The target was the Flp pilus assembly protein TadG from the Terrabacteria group, or possibly one domain of it: MATFIVSSDSFSGHVFASQVGVKAEDLRARTDGDGANKLTDGKAQWRTGLSGLILDEQGNVIREDQGITVAILSKVDILRNVDYKLVGTIRVTPYVTNNNRQGLSIIADSVVPVKGNEQK

The starting binder was this nanobody, numbered sequentially rather than by an antibody scheme: QVQLVESGGGLVQAGGSLRLSCAASGSSSPMAAMGWYRQAPGKQRDFLAVIFLNGFILYADSVKGRFTISRDNAKNTAYLQMNSLKVEDTAVYYCAAIDLANLDEAYWGQGTQVTVSS

Predicted complex (target, then binder):
């Protein structure tokens, strides 16, 4: 699958969060149709379950990007309801769902938590 | 076998505008994604913008607000409108695309020179 390498600041207007969370040890790798692990630079692509959230100037969530999935090359704990930023080289791959909608598969080196608290 | 041809480059004064075009040919399918990069002498190739077939758009922060990417799916063509140009925007601008018919390959144009004079 061909990918676009984009600048990490392309997502400066986003945070990424999960309502469920997942421990690093429980992360599951992305696989091909045959069940083999998909690799980036020889590393597995660990599913995070993070959703992309778009922020206003005050830091409030104004919408969720439904077509974005995020994986990481280095495992970390994904804490429930904590906001994350993407770190490292950002690879974006277009894909098409069965409903003929286009989604974006994002692969980052990792994610780091940010303060998820809204500003007063 | 997709071919990308960039056009619209040239010499422009700082503060001016240019519009780049990238026409994709050699496929009956639309491009799943079309994007722009640039490379100045002695520097790495920098991401600028990408537009996806579903209308999703990403910009590098360095050009956000000054550059606008768009596409015409009927012509399989992407555009980069560049406003408020600065001397540091001087570079070779490259188009890149992924064909919806073959998501395993990315294609690149040969580049078009943009020179911004003070």
């Amino acid at each position: 699958m061909a990918t676009f390498i984009v600048s990490s600041d392309s997502f400066s207007g986003h945070v990424f969060a999960s309502q469920v969370g997942v421990k690093a040890e429980d992360l599951r790798a992305r696989t091909d149709g045959d069940g083999a692990n998909k690799l980036t630079d020889g590393k597995a692509q660990w599913r995070t379950g993070l959703s992309g959230l778009i922020l206003d100037e005050q830091g409030n969530v104004i919408r969720e990007d439904q077509g974005i999935t995020v994986a990481i090359l280095s495992k970390v704990d994904i804490l429930r309801n904590v906001d994350y930023k993407l770190v490292g080289t950002i690879r974006v791959t277009p894909y098409v769902t069965n409903n003929n909608r286009q989604g974006l598969s994002i692969i980052a080196d990792s994610v780091v938590p940010v303060k998820g608290n809204e500003q007063k | 076998q997709v071919q990308l041809v960039e056009s619209g480059g040239g010499l422009v004064q700082a503060g001016g505008s240019l519009r780049l075009s990238c026409a994709a040919s050699g496929s009956s399918s639309p491009m799943a994604a079309m994007g722009w990069y640039r490379q100045a002498p002695g520097k790495q190739r920098d991401f600028l913008a990408v537009i996806f077939l579903n209308g999703f758009i990403l910009y590098a922060d360095s050009v956000k607000g000054r550059f606008t990417i768009s596409r015409d799916n009927a012509k399989n063509t992407a555009y980069l409108q560049m406003n408020s140009l600065k001397v540091e925007d001087t570079a070779v601008y490259y188009c890149a695309a992924i064909d919806l018919a073959n998501l395993d390959e990315a294609y690149w144009g040969q580049g078009t020179q943009v020179t911004v004079s003070s």

The site combined the target's N-terminal stretch, from M1 through strand residues F4 to V6 and helical residues D9 to F11, with strands bearing V92, P94, Q102 and L104. The nanobody met it with all three CDRs and part of its framework. Every structure and binding effect here was computed, not measured, and could be mistaken.

## Candidate 1: I98V

We began in the binder's CDR3, where I98 rested against target A2, T3, F4 and P94. I98V was flagged as probably looser than the running best, and was dropped. Valine kept only A2 and F4, and binder A96 lost F4 too. One carbon shorter, it apparently could not span both target strands.

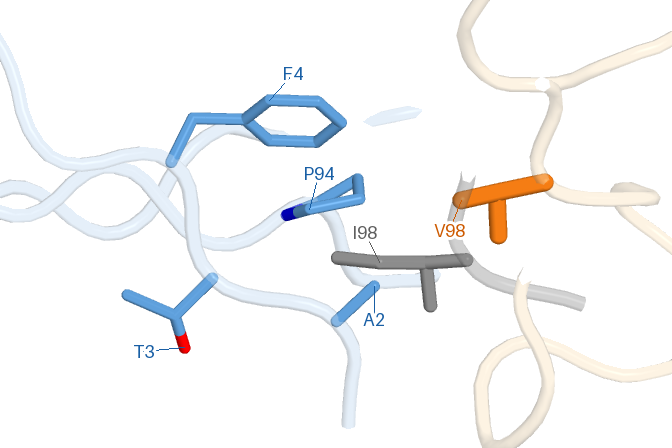
I98V beside target A2, T3, F4 and P94, with the old side chain gray, the new one orange and target residues blue. Only one of the repeated predictions is pictured each time, with dashes for its possible hydrogen bonds; the discussion ignores those that don't recur across predictions.

## Candidate 2: L53S

In CDR2, L53 hydrogen-bonded to target Q102 through its backbone. When L53S was applied, binding was predicted to strengthen, making this the running best. Serine kept that bond and added a side-chain one, though binder D104 lost its bond to target M1. A small hydroxyl plausibly suited the glutamine's amide better than a hydrocarbon did.

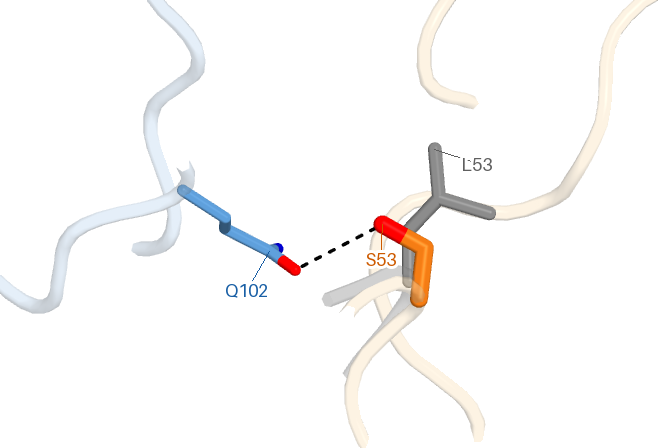
L53S beside target Q102.

## Candidate 3: V50W+Y59K

Both changes lay in CDR2, where V50 touched target F4 and Y59 grazed D9 and S10. In predicted binding, V50W+Y59K was a large step backward, and was discarded. No reliable pose emerged. Tryptophan may have crowded F4, but this pair alone could not assign blame.

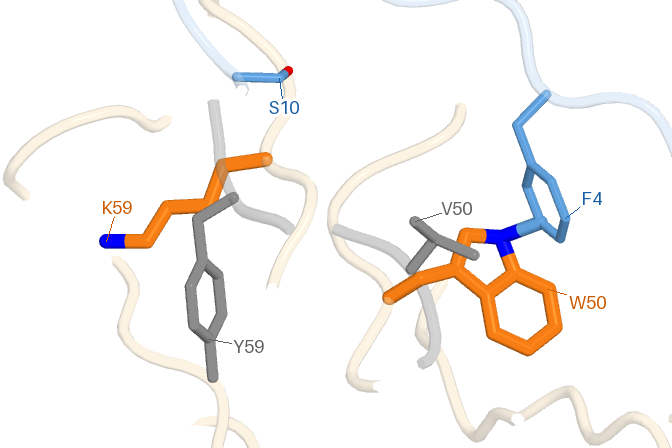
V50W+Y59K with target F4 and S10.

## Candidate 4: L100R

L100R altered a CDR3 leucine that lay against target V96. The modelled grip loosened, so leucine stayed. Arginine hydrogen-bonded to the backbone and side chain of target N100, but the V96 contact went, and binder S53 and N54 lost several contacts with Q102. The new bonds apparently did not repay those losses.

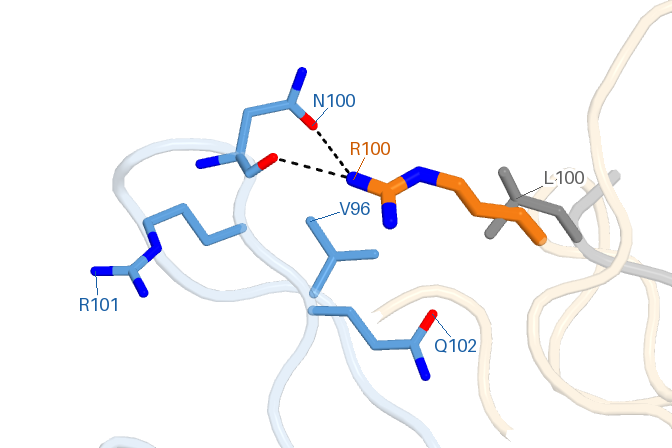
L100R with target V96, N100, R101 and Q102.

## Candidate 5: A32P

In CDR1, A32 touched target P94 and made a backbone hydrogen bond to Q102. A32P was likely very detrimental to binding, and was not kept. The complex had no dependable pose. Proline lacks an amide hydrogen and restricts the backbone, so it may have distorted the loop.

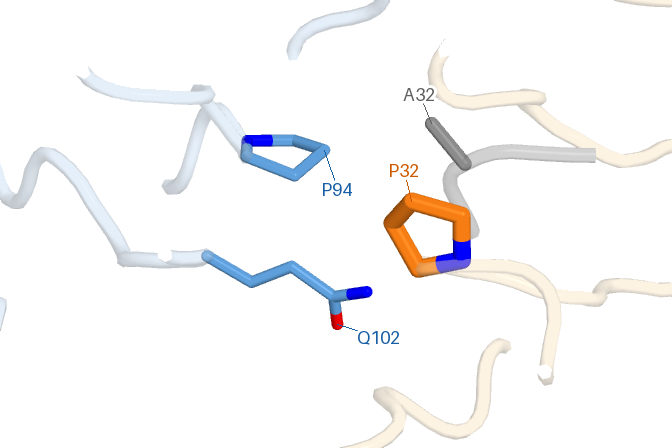
A32P with target P94 and Q102.

## Candidate 6: A32R+F56Y

Next, that alanine beside target P94 and Q102 changed along with CDR2's F56, which touched target H14, D65 and L104. A32R+F56Y came out as probably indistinguishable from the running best, which stood. Arginine lay along P94 and bonded to its backbone, while tyrosine kept L104 and bonded to D65. However, binder positions 32, 53 and 54 lost hydrogen bonds to Q102, so gains and losses may have cancelled.

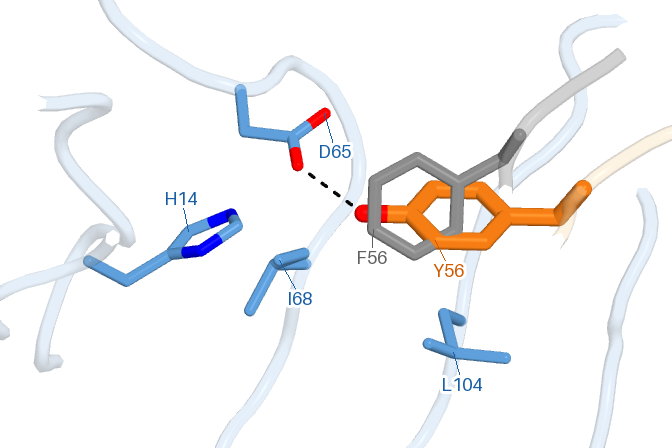
F56Y with target H14, D65, I68 and L104.

## Candidate 7: Y59H+D104E

Binder Y59 only brushed target D9 and S10, and CDR3's D104 did the same to M1 and A2. With Y59H+D104E applied, binding was expected to strengthen, and both changes were carried forward. Histidine hardly met S10, and binder S53 lost its backbone bond to Q102. Glutamate, however, leaned on M1 and bonded to its backbone. Its extra reach offered a plausible explanation, though neither change was tested alone.

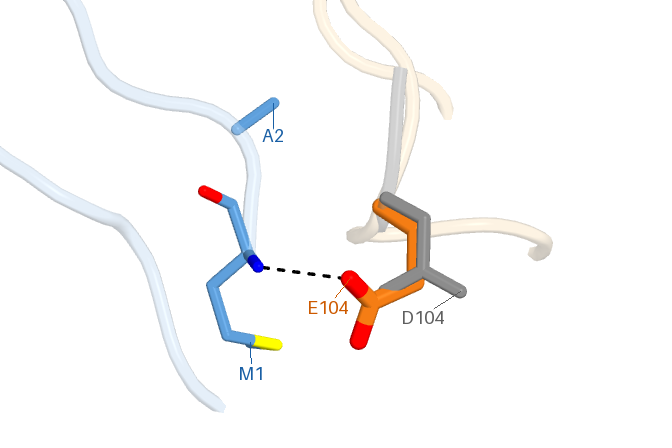
D104E with target M1 and A2.

## Candidate 8: V50W

Here the binder's V50, in contact with target F4, changed by itself. For predicted binding, V50W was a major step backward, and valine remained. Again there was no trustworthy pose. Tryptophan was therefore enough to account for candidate 3, presumably because the space beside F4 could not hold an indole ring.

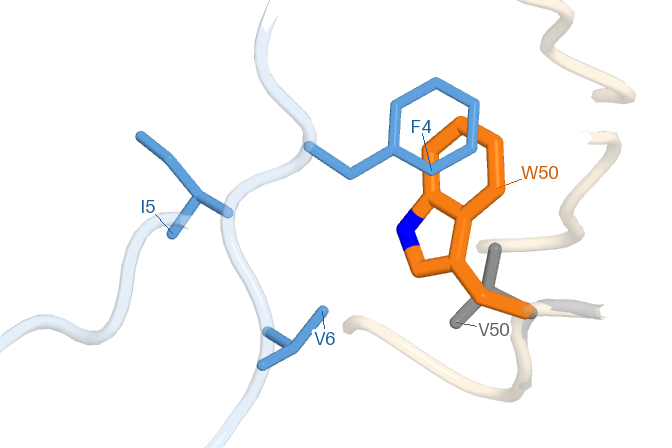
V50W laid onto the earlier design's pose, with target F4, I5 and V6.

## Candidate 9: G35N+L103F

G35N+L103F altered a CDR1 glycine that skimmed target F4 and a CDR3 leucine that touched M1 and Y95 and paired backbones with A2. The computed grip loosened greatly, and the pair was dropped. Asparagine reached F4, and phenylalanine added P94 and V96, but binder V50, F52 and F56 lost target F4, V92 and I68, respectively. Added bulk at either position may have displaced CDR2.

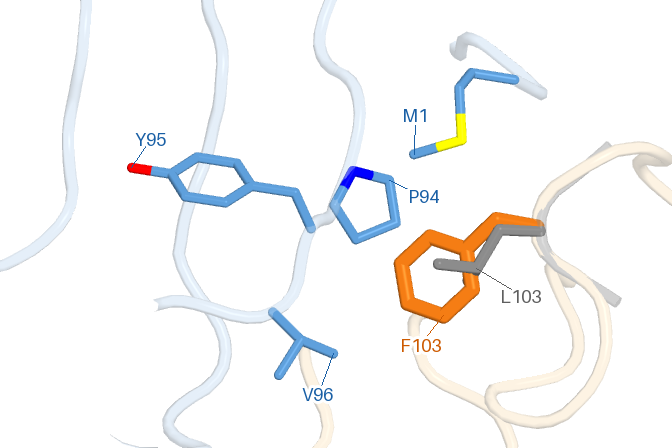
L103F with target M1, P94, Y95 and V96.

## Candidate 10: F52Y

The ring of CDR2's F52 sat on target V92, P94 and L104. F52Y was likely detrimental to binding, so phenylalanine stayed. Tyrosine kept all three partners, while binder L103 gained P94 and F56 lost H14. The contacts explained little, although a hydroxyl can be costly to bury in such a nonpolar patch.

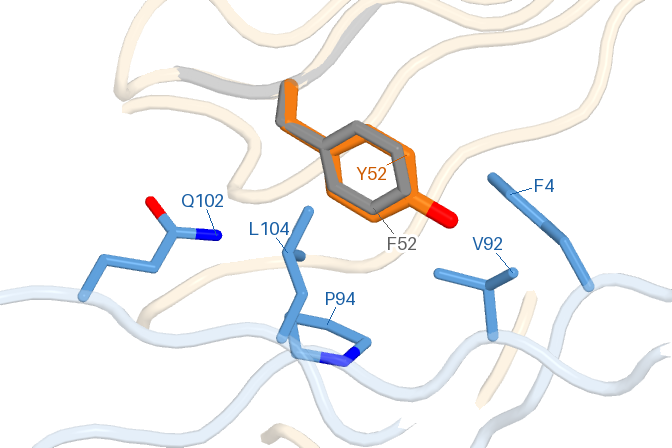
F52Y with target F4, V92, P94, Q102 and L104.

## Candidate 11: A96E+I98F

Back in CDR3, A96 touched target F4, and I98 touched A2, F4 and P94. A96E+I98F was flagged as probably looser than the running best, and was set aside. Glutamate scarcely met F4, and phenylalanine kept only A2. Binder F47 and F52 picked up F4, but A33 lost it and Y37 lost its bond to target I5. Charge, bulk or both seemed to have rearranged the packing.

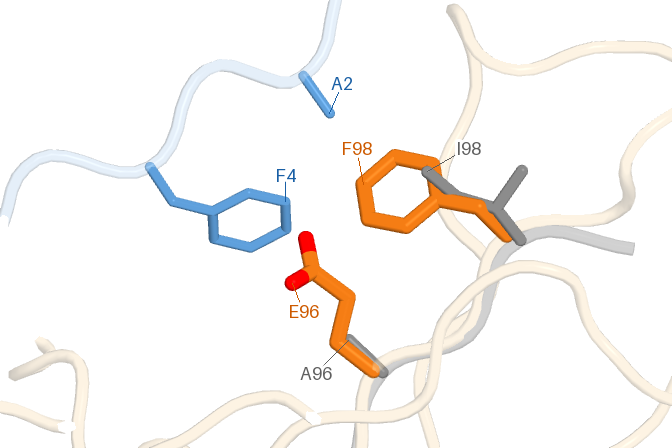
A96E+I98F with target A2 and F4, the old binder laid onto the new pose.

## Candidate 12: A32G

By now the binder's A32 touched only target P94. When A32G was applied, predicted binding persisted essentially unchanged, and alanine was retained. Glycine nearly lost P94, but binder A33 took up that contact amid other small gains and losses. The methyl group appeared dispensable, perhaps because its neighbour could compensate.

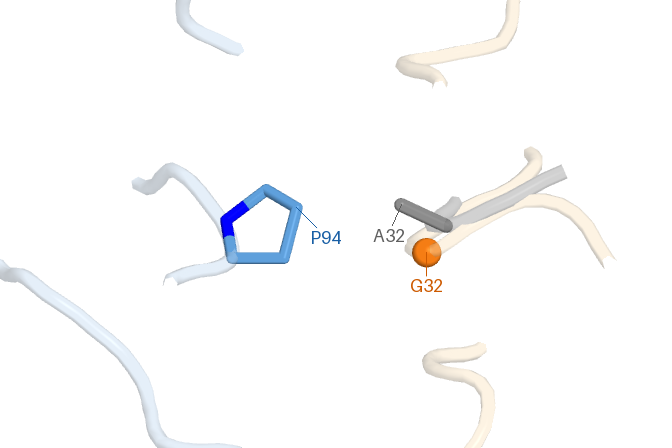
A32G beside target P94.

## Candidate 13: L58R+L103D

CDR2's L58 nestled against target V6, S10 and F11, while CDR3's L103 touched M1 and Y95 and paired backbones with A2. In terms of modelled binding, L58R+L103D was a large step backward, and neither change survived. Arginine gained a hydrogen bond to H14 and a salt bridge to D65 but lost V6. Aspartate kept only the backbone pairing, and binder E104 lost its bond to M1. Polar gains probably could not replace the nonpolar packing, though the two changes' shares were unknown.

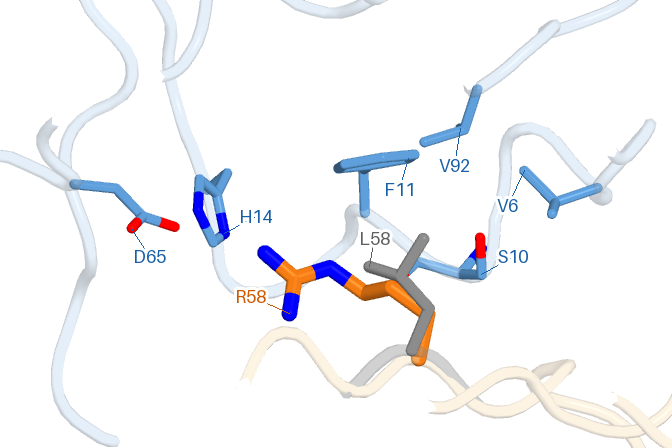
L58R with target V6, S10, F11, H14, D65 and V92.

## Candidate 14: E104G

E104G altered the binder glutamate that lay against target M1 and bonded to its backbone. The predicted grip weakened, so glutamate remained. Glycine made only glancing contact with M1 and A2. This supported the idea that reaching the target's N-terminus helped, without settling what histidine had contributed in candidate 7.

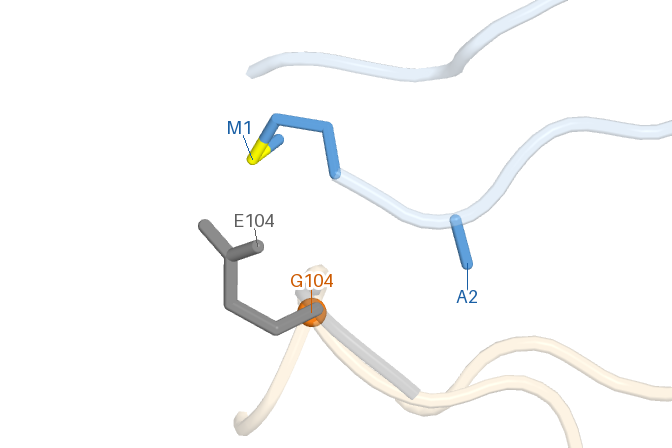
E104G with target M1 and A2.

## Candidate 15: S53L

This change restored the original leucine where binder S53 hydrogen-bonded to target Q102. S53L was likely detrimental to binding, and serine stayed. Leucine offered only a backbone bond to Q102. The comparison agreed with candidate 2, again suggesting that the hydroxyl mattered.

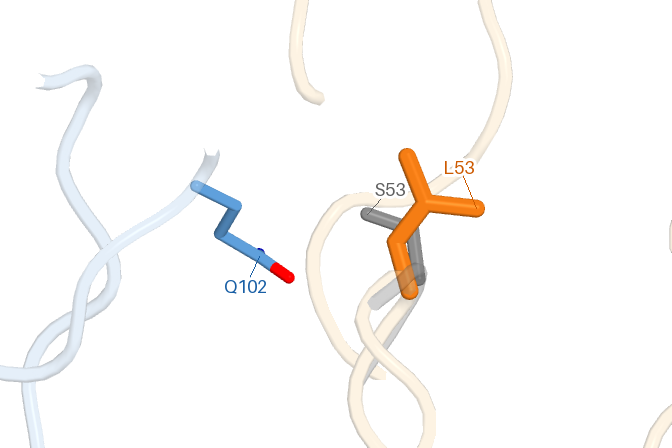
S53L beside target Q102.

## Candidate 16: S53A+H59K

Binder S53, bonded to target Q102, now changed together with H59, which grazed S10. S53A+H59K was judged probably looser than the running best, and was dropped. Alanine bonded to Q102 only through its backbone, and lysine stayed marginal to D9 and S10. Nearby, binder L58, D61 and K64 lost contacts with target S10, D9 and S12, respectively. Either the missing hydroxyl or that disturbance could have been responsible.

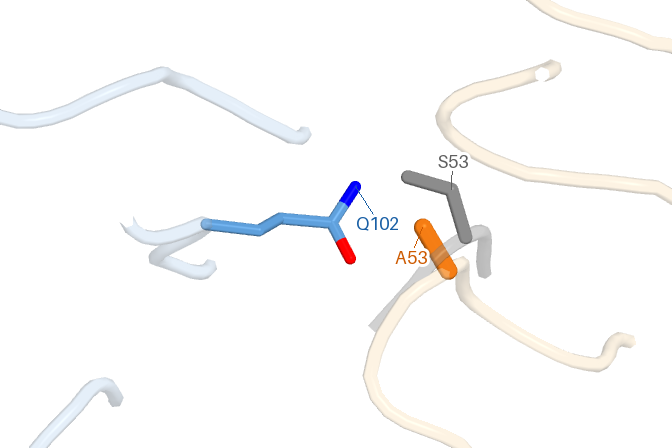
S53A beside target Q102.

## Candidate 17: A32H

We returned to the binder's A32, resting on target P94. With A32H applied, binding was expected to weaken sharply, so alanine stayed. Histidine touched P94 and bonded to Q102, but binder F52 lost target V92, and F56 lost F11 and I68. Size alone was a poor explanation, since arginine had been tolerated alongside F56Y. Perhaps a rigid ring could not bend away as a flexible chain could.

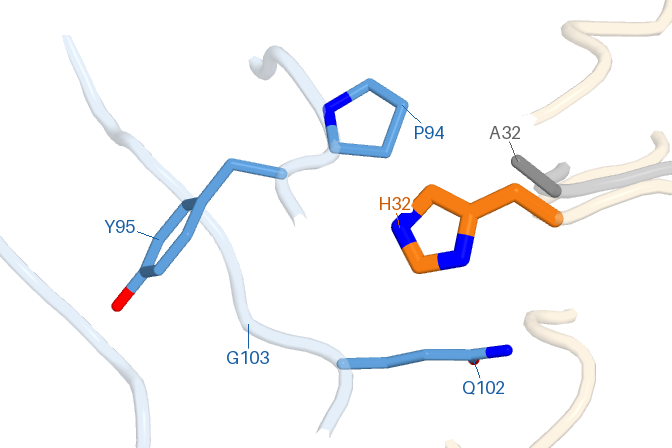
A32H with target P94, Y95, Q102 and G103.

## Candidate 18: F56L

At this stage, binder F56 touched target F11, H14, I68 and L104. For predicted binding, F56L was a large improvement, and it became the running best. Leucine kept only F11 and L104, and binder D61 lost a bond to target S12. Meanwhile, binder F47 gained target S7, N54 gained L104, and L103 gained P94. The smaller side chain may have let the surfaces settle together, though the contacts did not explain so large a gain.

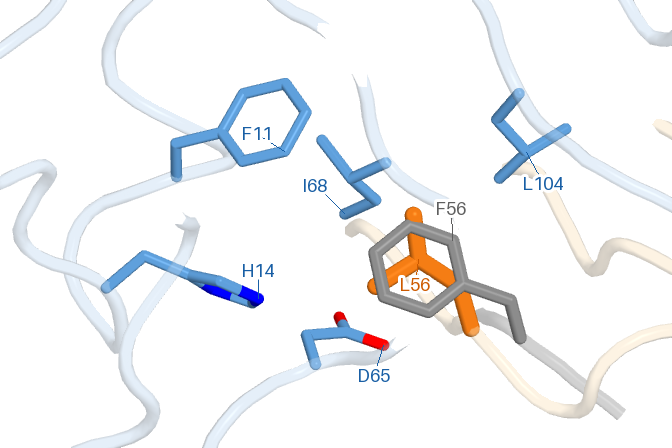
F56L with target F11, H14, D65, I68 and L104.

## Candidate 19: L58I

L58I altered the CDR2 leucine lying against target V6, S10 and F11. The modelled grip loosened greatly, and leucine was retained. Isoleucine lost V6, as arginine had, while binder F47 lost target S7, N54 lost L104, and D61 lost its backbone bond to D9. The two isomers branch at different points, so shape probably mattered as well as hydrophobicity.

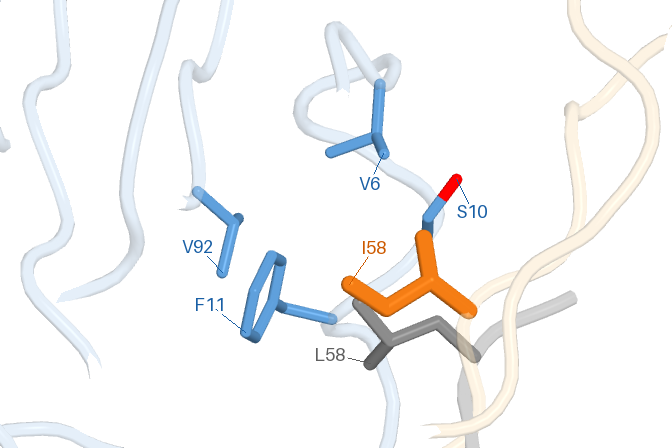
L58I with target V6, S10, F11 and V92.

## What the target asked of a binder

The overall best was candidate 18, carrying L53S+F56L+Y59H+D104E. It had a confidently modelled interface and was predicted to bind far better than the starting design: QVQLVESGGGLVQAGGSLRLSCAASGSSSPMAAMGWYRQAPGKQRDFLAVIFSNGLILHADSVKGRFTISRDNAKNTAYLQMNSLKVEDTAVYYCAAIDLANLEEAYWGQGTQVTVSS

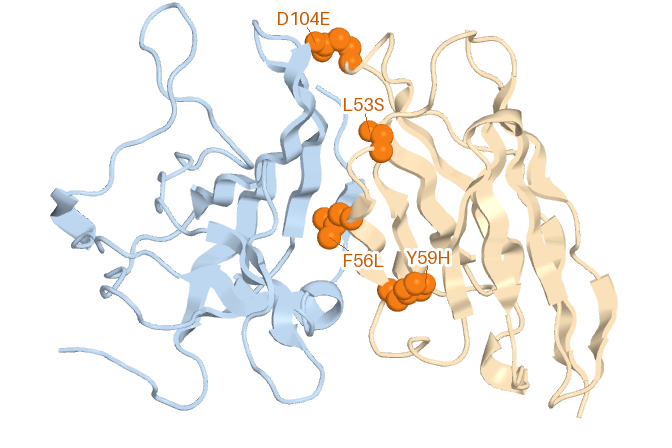
The final complex, with the target pale blue, the binder pale orange and side chains that differ from the start as orange spheres.

The predictions favored a closely fitted nonpolar core. Target F4 was surrounded by the binder's compact A33, V50, A96 and I98, with isoleucine preferred to valine at 98. Binder F52 covered target V92, P94 and L104, and did better without a hydroxyl. Leucine was favored at binder 56, against F11 and L104, and at 58, where it reached V6. Binder L103 covered target M1, P94 and Y95 while pairing backbones with A2.

Around that core, the predictions favored serine at binder 53 for target Q102, and a side chain long enough to reach M1 at binder 104, as glutamate was. Framework residues Y37, D61 and K64 supplied hydrogen bonds to target I5, D9 and S12, though they were never varied. Alanine or glycine served at binder 32, and the preference at 59 remained unresolved.

The predictions argued against tryptophan at binder 50, proline or histidine at 32, isoleucine at 58 and arginine at 100. Paired changes that put charge or bulk near target F4, or charges in place of binder leucines 58 and 103, also fared poorly. In these models, a new contact was seldom worth disturbing the fit of its neighbours.